# Recognition of a flavodoxin domain by a helical minibinder

The starting design was a 77-residue minibinder modelled against a flavodoxin domain-containing protein from Bacillaceae.

Target sequence: MSCLVILQSNTGNTRTFLEFLSKNSEQDLHVCEDFNCPPLSSFESIAFGTYTWGNGKIPSEIKQFVIDHHKELKDKKVLIFGSGSTIYPRFCGAVDGLLKICSDSKANIIRTVKFEQRFDESERDETDLYYLIDSIKHWSRPSTI

Starting binder sequence: MFTSEEIERHLLDVYEYYEENGGSDAAFEMYLKLLDRMNEEQRRDLDEFARTNPEAAQFRERFSRDLEEFRRRRRRQ

The binder laid its first two helices across a group of target loops. Along helix 1, Glu6, Arg9, His10, Asp13 and Tyr17 met a surface that included the target's Asn10, Thr11, Trp53, Asn55 and Tyr88. From helix 2, Met30, Lys33 and Leu34 covered the target loop from Ile87 to Pro89, and Arg37 paired with target Glu116.

All structures and binding outcomes here were computed, and none was measured. Each candidate carried one or two binder mutations and was compared with the working design, the best up to that point.

## 1. K33R

The K33R variant showed unchanged predicted binding. Lys33 in helix 2 had rested against target Ile87, and arginine kept that contact while adding a hydrogen bond to its backbone. The binder's Arg37, however, lost its bond to target Ser85, so gains and losses may have cancelled. Lysine stayed.

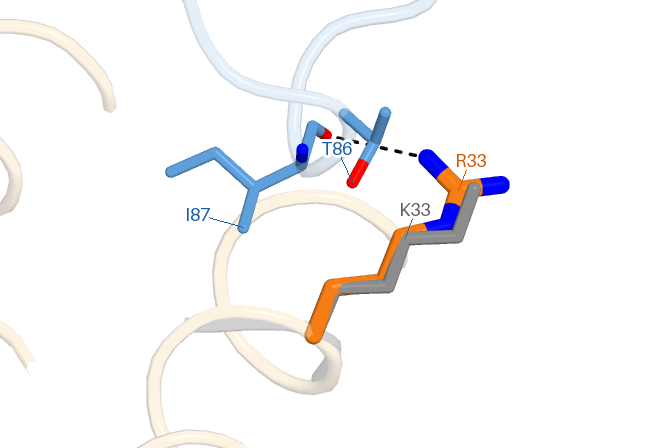
K33R beside target Thr86 and Ile87, with the old side chain gray, the new one orange and target residues blue. Here and below, any dashes link polar atoms that lie close in one sampled model; the description keeps to bonds found in a majority of the models.

## 2. R9S and R37T

Together, R9S and R37T were predicted to weaken binding greatly, and no reliable complex emerged. Arg9 had engaged target Asn10 and Trp53, while Arg37 had reached target Ser85 and Glu116. The short replacements probably could not span those distances, though their separate effects were unresolved. Both were discarded.

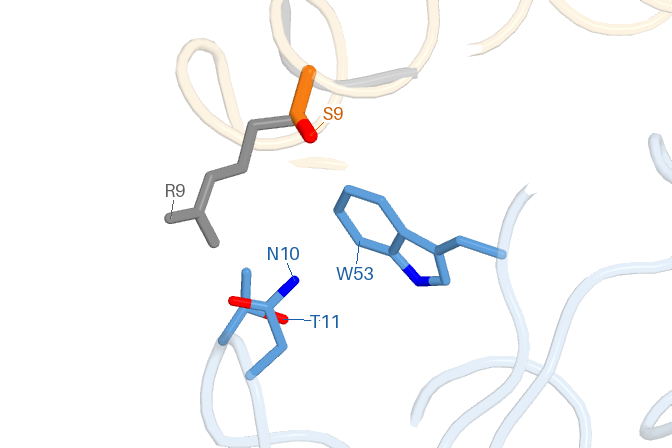
R9S laid onto the earlier design's pose, near target Asn10, Thr11 and Trp53.

## 3. D13S

The computed effect of D13S was inconsequential. Serine preserved the helix 1 aspartate's hydrogen bonds to target Tyr88 and the Gly54 backbone, but gave up its packing against those residues and Trp53. A negative charge thus seemed unnecessary here. The working design was unchanged.

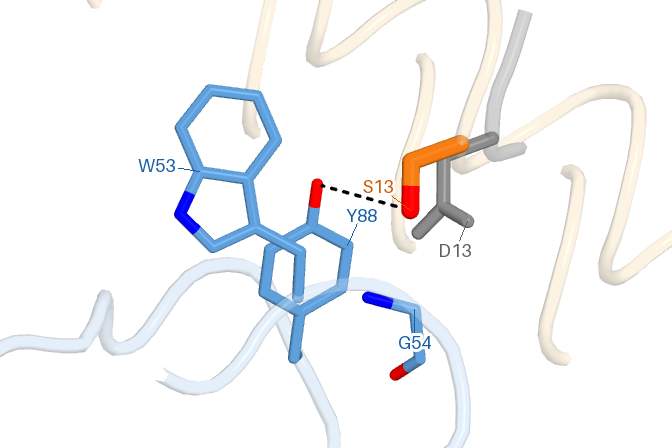
D13S with target Trp53, Gly54 and Tyr88.

## 4. R37E

R37E gave a severely impaired binder in the prediction, with no dependable pose. The mutation replaced the positive partner of target Glu116 with another carboxylate, so repulsion was a likely cause. Arg37 was retained.

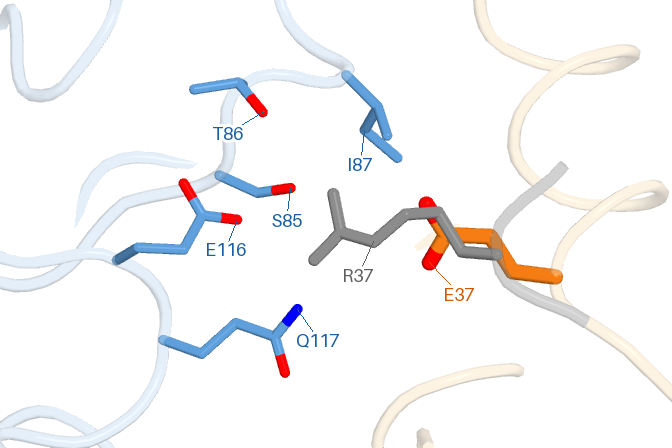
R37E near target Ser85, Thr86, Ile87, Glu116 and Gln117.

## 5. M30Q

The M30Q variant showed far poorer predicted binding and could not be placed with confidence. Met30 in helix 2 had lain against the rings of target Tyr88 and Pro89. Glutamine is similar in length, but its amide is costly to withdraw from water, which suggested that this patch needed a nonpolar partner. Methionine stayed.

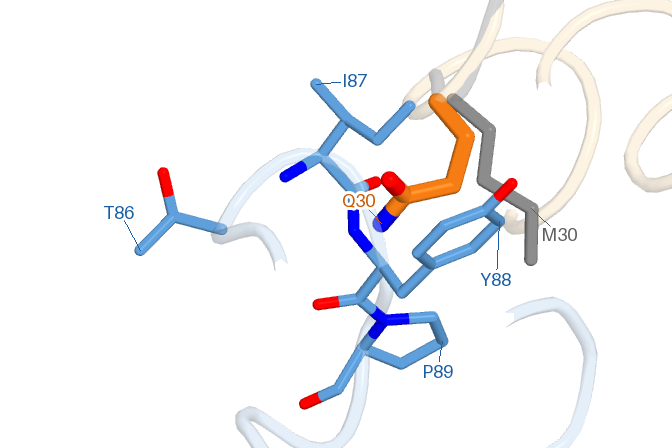
M30Q laid onto the earlier design's pose, beside the target loop from Thr86 to Pro89.

## 6. D13Y

D13Y was predicted to leave binding about the same. Tyrosine lay against target Gly54 and Tyr88 and bonded to the Asn55 backbone, replacing the aspartate's hydrogen bonds and its contact with target Trp53. The site accommodated a large ring without apparent benefit, and the mutation was not kept.

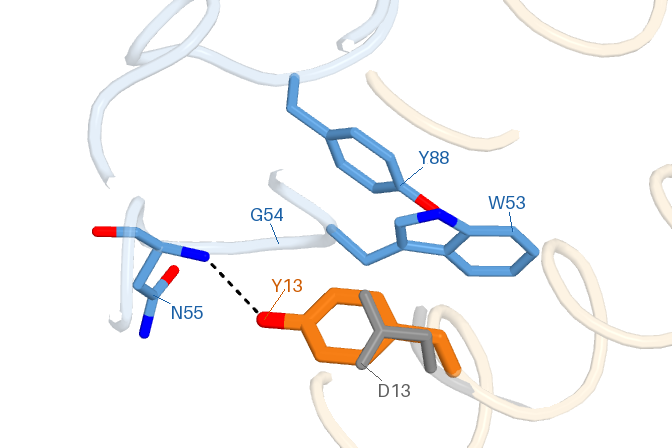
D13Y among target Trp53, Gly54, Asn55 and Tyr88.

## 7. E6D

The computed verdict on E6D was beneficial. Glu6, early in helix 1, had hydrogen-bonded to target Thr11 and Asn13. Aspartate kept both bonds and added one to target Gln117, although it no longer packed against Thr11 or Trp53, and binder Arg9 lost its bond to target Asn10. The shorter side chain plausibly held its carboxylate in a better position among these polar groups. E6D entered the working design.

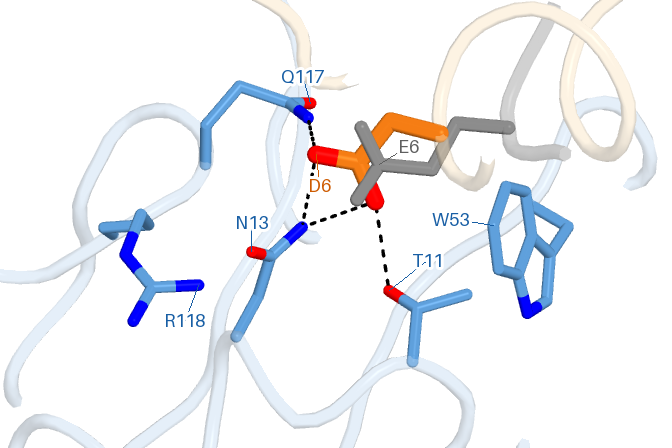
E6D with target Thr11, Asn13, Trp53, Gln117 and Arg118.

## 8. R9I and H10Y

The combination of R9I and H10Y yielded a much weaker predicted binder whose placement was uncertain. Arg9 had leaned on target Thr11 and Trp53. His10 had occupied a central position, touching target Trp53, Ile87 and Tyr88 and hydrogen-bonding to Tyr88 and Gln117. A larger tyrosine might have disrupted that network, but the branched isoleucine could also have been responsible. Neither was adopted.

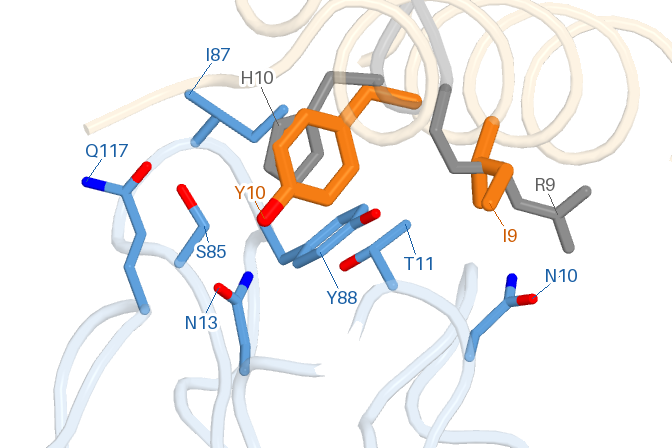
H10Y and R9I near target Asn10, Thr11, Ile87, Tyr88 and Gln117.

## 9. F2Y and R9F

The variant carrying F2Y and R9F showed better predicted binding. In the binder's N-terminal loop, Tyr2 kept the phenylalanine's contact with target Gln117 and added hydrogen bonds to Ser85 and Glu116. Phe9 settled against target Asn10, Tyr51 and Trp53, where arginine had touched Thr11 and Trp53.

Both changes made chemical sense, with a hydroxyl facing polar groups and a ring facing aromatic ones, but neither was tested alone. Both were carried forward.

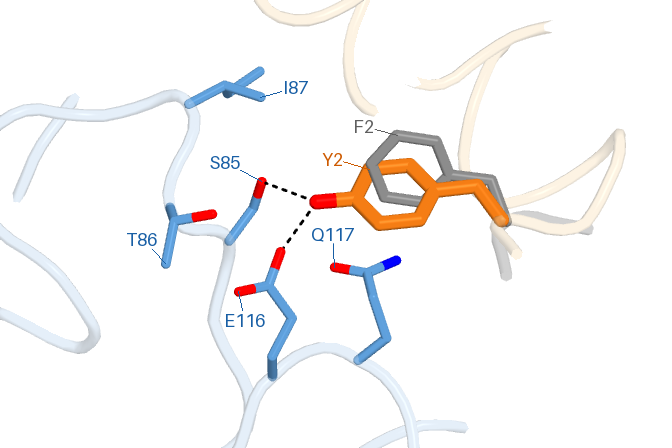
F2Y beside target Ser85, Thr86, Ile87, Glu116 and Gln117.

## 10. D13V and L34R

D13V with L34R was predicted to weaken binding sharply, leaving no credible pose. Valine removed the aspartate's bonds to target Gly54 and Tyr88 and introduced branching close to the helical backbone. Arginine put a charge where Leu34, in helix 2, had covered target Ile87. Either could have contributed, and both were dropped.

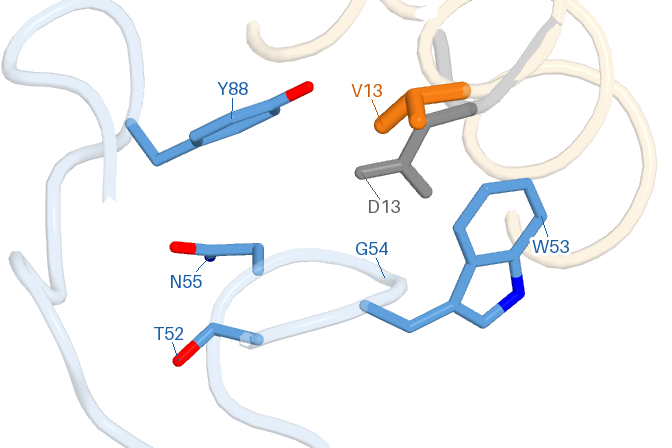
D13V laid onto the earlier design's pose, near target Trp53, Gly54, Asn55 and Tyr88.

## 11. Y17E

Y17E proved detrimental in the model. Tyr17, farther along helix 1, had rested on target Asn55, whereas glutamate found no lasting partner. A salt bridge that the working design made between binder Glu20 and target Lys57 also disappeared. The ring may have steadied this edge of the interface, and it was retained.

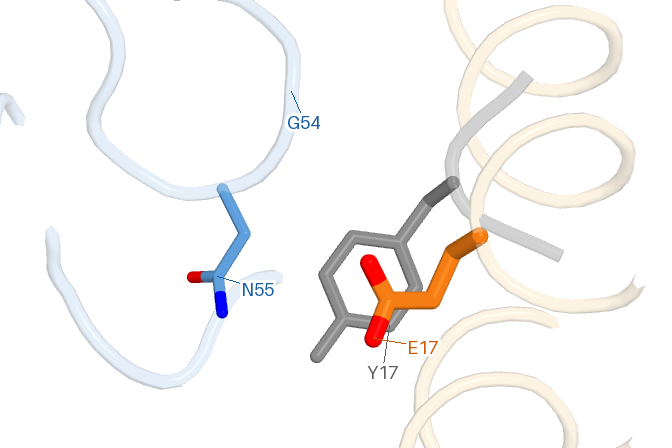
Y17E near target Gly54 and Asn55.

## 12. D13A

D13A produced a greatly improved binder in the prediction. Alanine kept only the contact with target Trp53, abandoning the aspartate's packing on Tyr88 and its hydrogen bonds to Tyr88 and the Gly54 backbone.

The contacts alone did not explain the gain. Alanine favors helices and has no polar side-chain group to strip of water, advantages that the serine and tyrosine tried in an earlier background lacked. It may therefore have let helix 1 sit more comfortably against the target. D13A joined the working design.

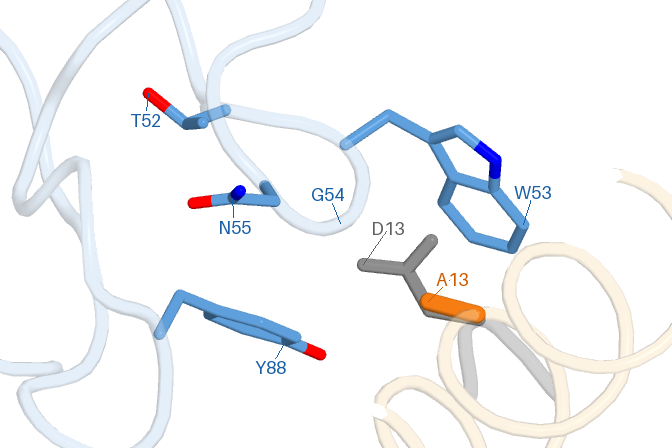
D13A with target Thr52, Trp53, Gly54, Asn55 and Tyr88.

## 13. F9Q and N21K

The F9Q and N21K variant showed much poorer predicted binding. Gln9 hydrogen-bonded to target Asn10 and touched Thr11 and Trp53, but lost the phenylalanine's contact with Tyr51. Binder Glu16 also let go of target Trp53. Position 21 had no lasting target contact as either residue, making loss of the ring the likelier cause, though it was not isolated. Neither mutation was kept.

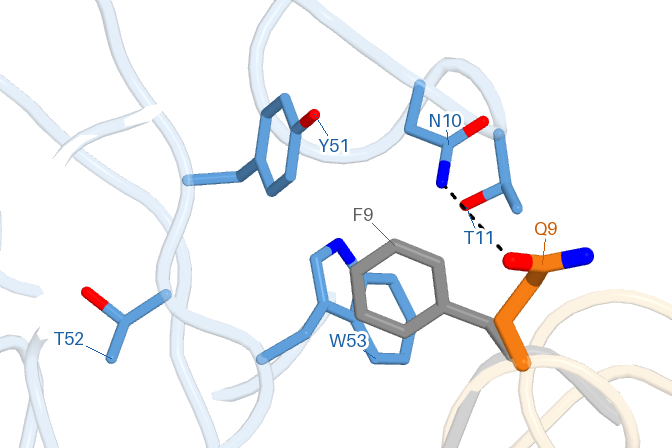
F9Q among target Asn10, Thr11, Tyr51, Thr52 and Trp53.

## 14. A26L

A26L was predicted to make little difference to binding. Ala26 in helix 2 had made no persistent target contact. Leucine reached target Pro89, while binder Met30 lost contact with target Asn55. Extra nonpolar surface at this margin brought no evident advantage, and alanine stayed.

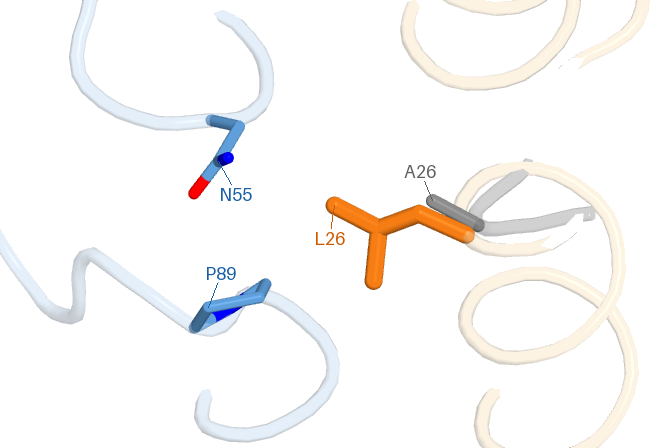
A26L near target Asn55 and Pro89.

## 15. L34Q

The computed effect of L34Q was strongly detrimental. Leucine had fitted against target Ile87, which glutamine only grazed. More distant hydrogen bonds were lost as well, from binder Tyr2 to target Glu116 and from binder Asp6 to target Thr11. This suggested that the hydrophobic contact helped position the wider interface. Leu34 was retained.

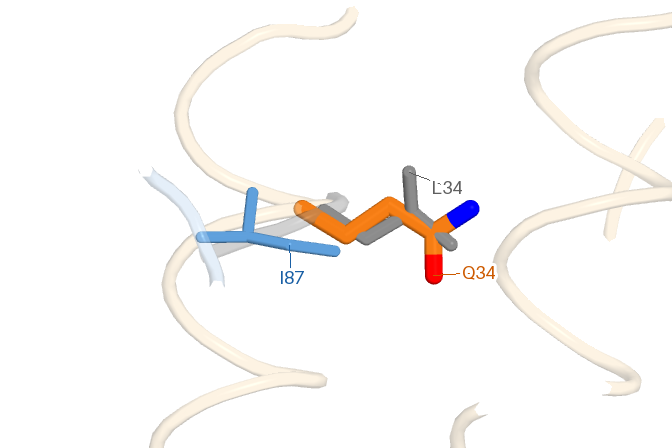
L34Q beside target Ile87.

## 16. R76Q

R76Q gave an equivalent binder in the prediction. Position 76 lay in helix 4, and neither side chain engaged the target, consistent with this charge contributing little to recognition. The mutation was not adopted.

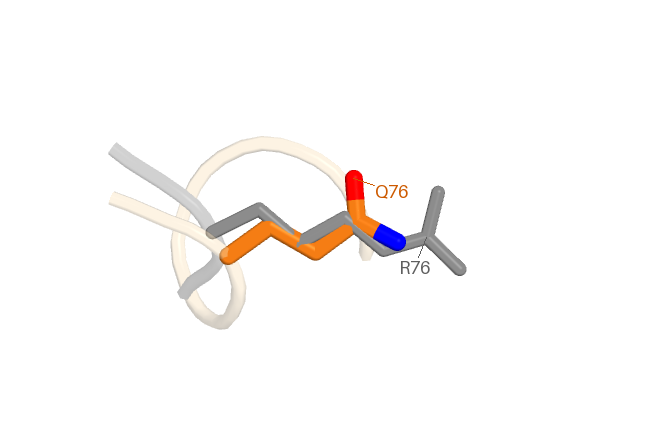
R76Q, with no target residue close enough to be drawn.

## 17. L34N

The L34N variant showed far weaker predicted binding, with no trustworthy pose. Asparagine is close to leucine in size, but it is polar and less favorable in a helix. Like glutamine, it appeared a poor partner for the hydrocarbon side chain of target Ile87. Leucine again stayed.

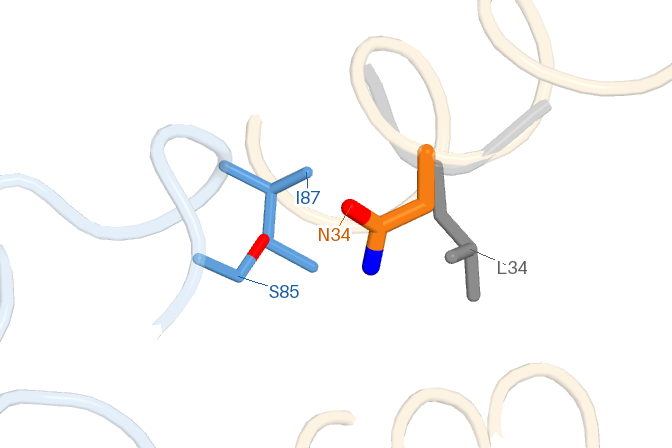
L34N laid onto the earlier design's pose, near target Ser85 and Ile87.

## 18. F9I and Y17L

F9I with Y17L was predicted to weaken binding substantially. Ile9 touched only target Trp53, giving up the ring's contacts with Asn10, Thr11 and Tyr51. Leu17 still met target Asn55 and also reached Pro89. Elsewhere, hydrogen bonds from binder Tyr2 to target Glu116 and from binder His10 to target Gln117 vanished. Nonpolar character alone apparently could not replace both rings, although the loss could not be assigned to either. Both mutations were discarded.

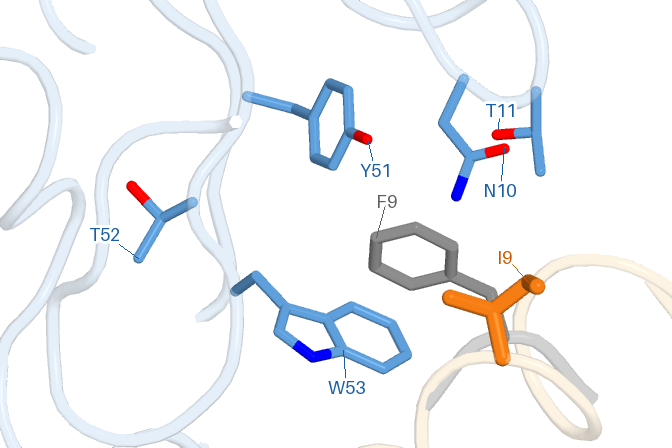
F9I with target Asn10, Thr11, Tyr51, Thr52 and Trp53.

## 19. V14I

V14I was inconsequential in the model. Both side chains at this helix 1 position merely brushed target Ile87 and Tyr88. The salt bridge from binder Arg37 to target Glu116 was lost without a clear penalty, suggesting that the earlier R37E result reflected more than the loss of that pairing. Valine stayed.

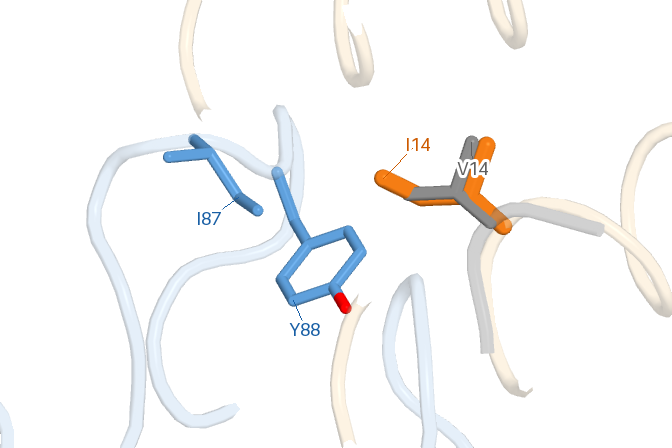
V14I near target Ile87 and Tyr88.

## The final design and the preferences of the target

The best design was candidate 12, which combined F2Y, E6D, R9F and D13A. Its modelled interface was confident, and its predicted binding was far better than that of the starting design.

Final binder sequence: MYTSEDIEFHLLAVYEYYEENGGSDAAFEMYLKLLDRMNEEQRRDLDEFARTNPEAAQFRERFSRDLEEFRRRRRRQ

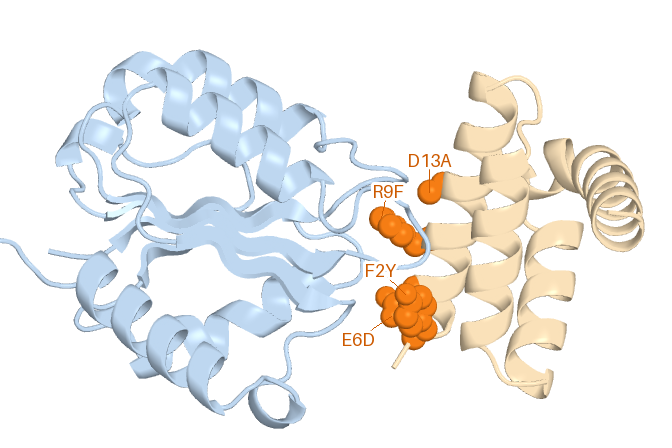
The whole final complex, with the target pale blue, the binder pale orange and side chains that differ from the start as orange spheres.

The predictions favored nonpolar cover for the target loop from Ile87 to Pro89, supplied by binder Met30 and Leu34. Around target Tyr51 and Trp53, they favored a small alanine at binder position 13 and, on evidence from paired mutations only, phenylalanine at position 9. Binder Tyr17 suited target Asn55.

Polar contacts completed the preferred interface. A short carboxylate at binder position 6 met target Thr11, Asn13 and Gln117, while binder His10 bonded to target Tyr88 and Gln117. Binder Tyr2 offered a hydroxyl, and Arg37 a positive charge, to target Glu116.

The models argued against polar amides at binder positions 30 and 34 and against glutamate at 17 or 37. Added bulk at 14 or 26 brought no predicted gain. Extra hydrogen bonds were an unreliable guide, since the largest predicted improvement came from a mutation that removed them.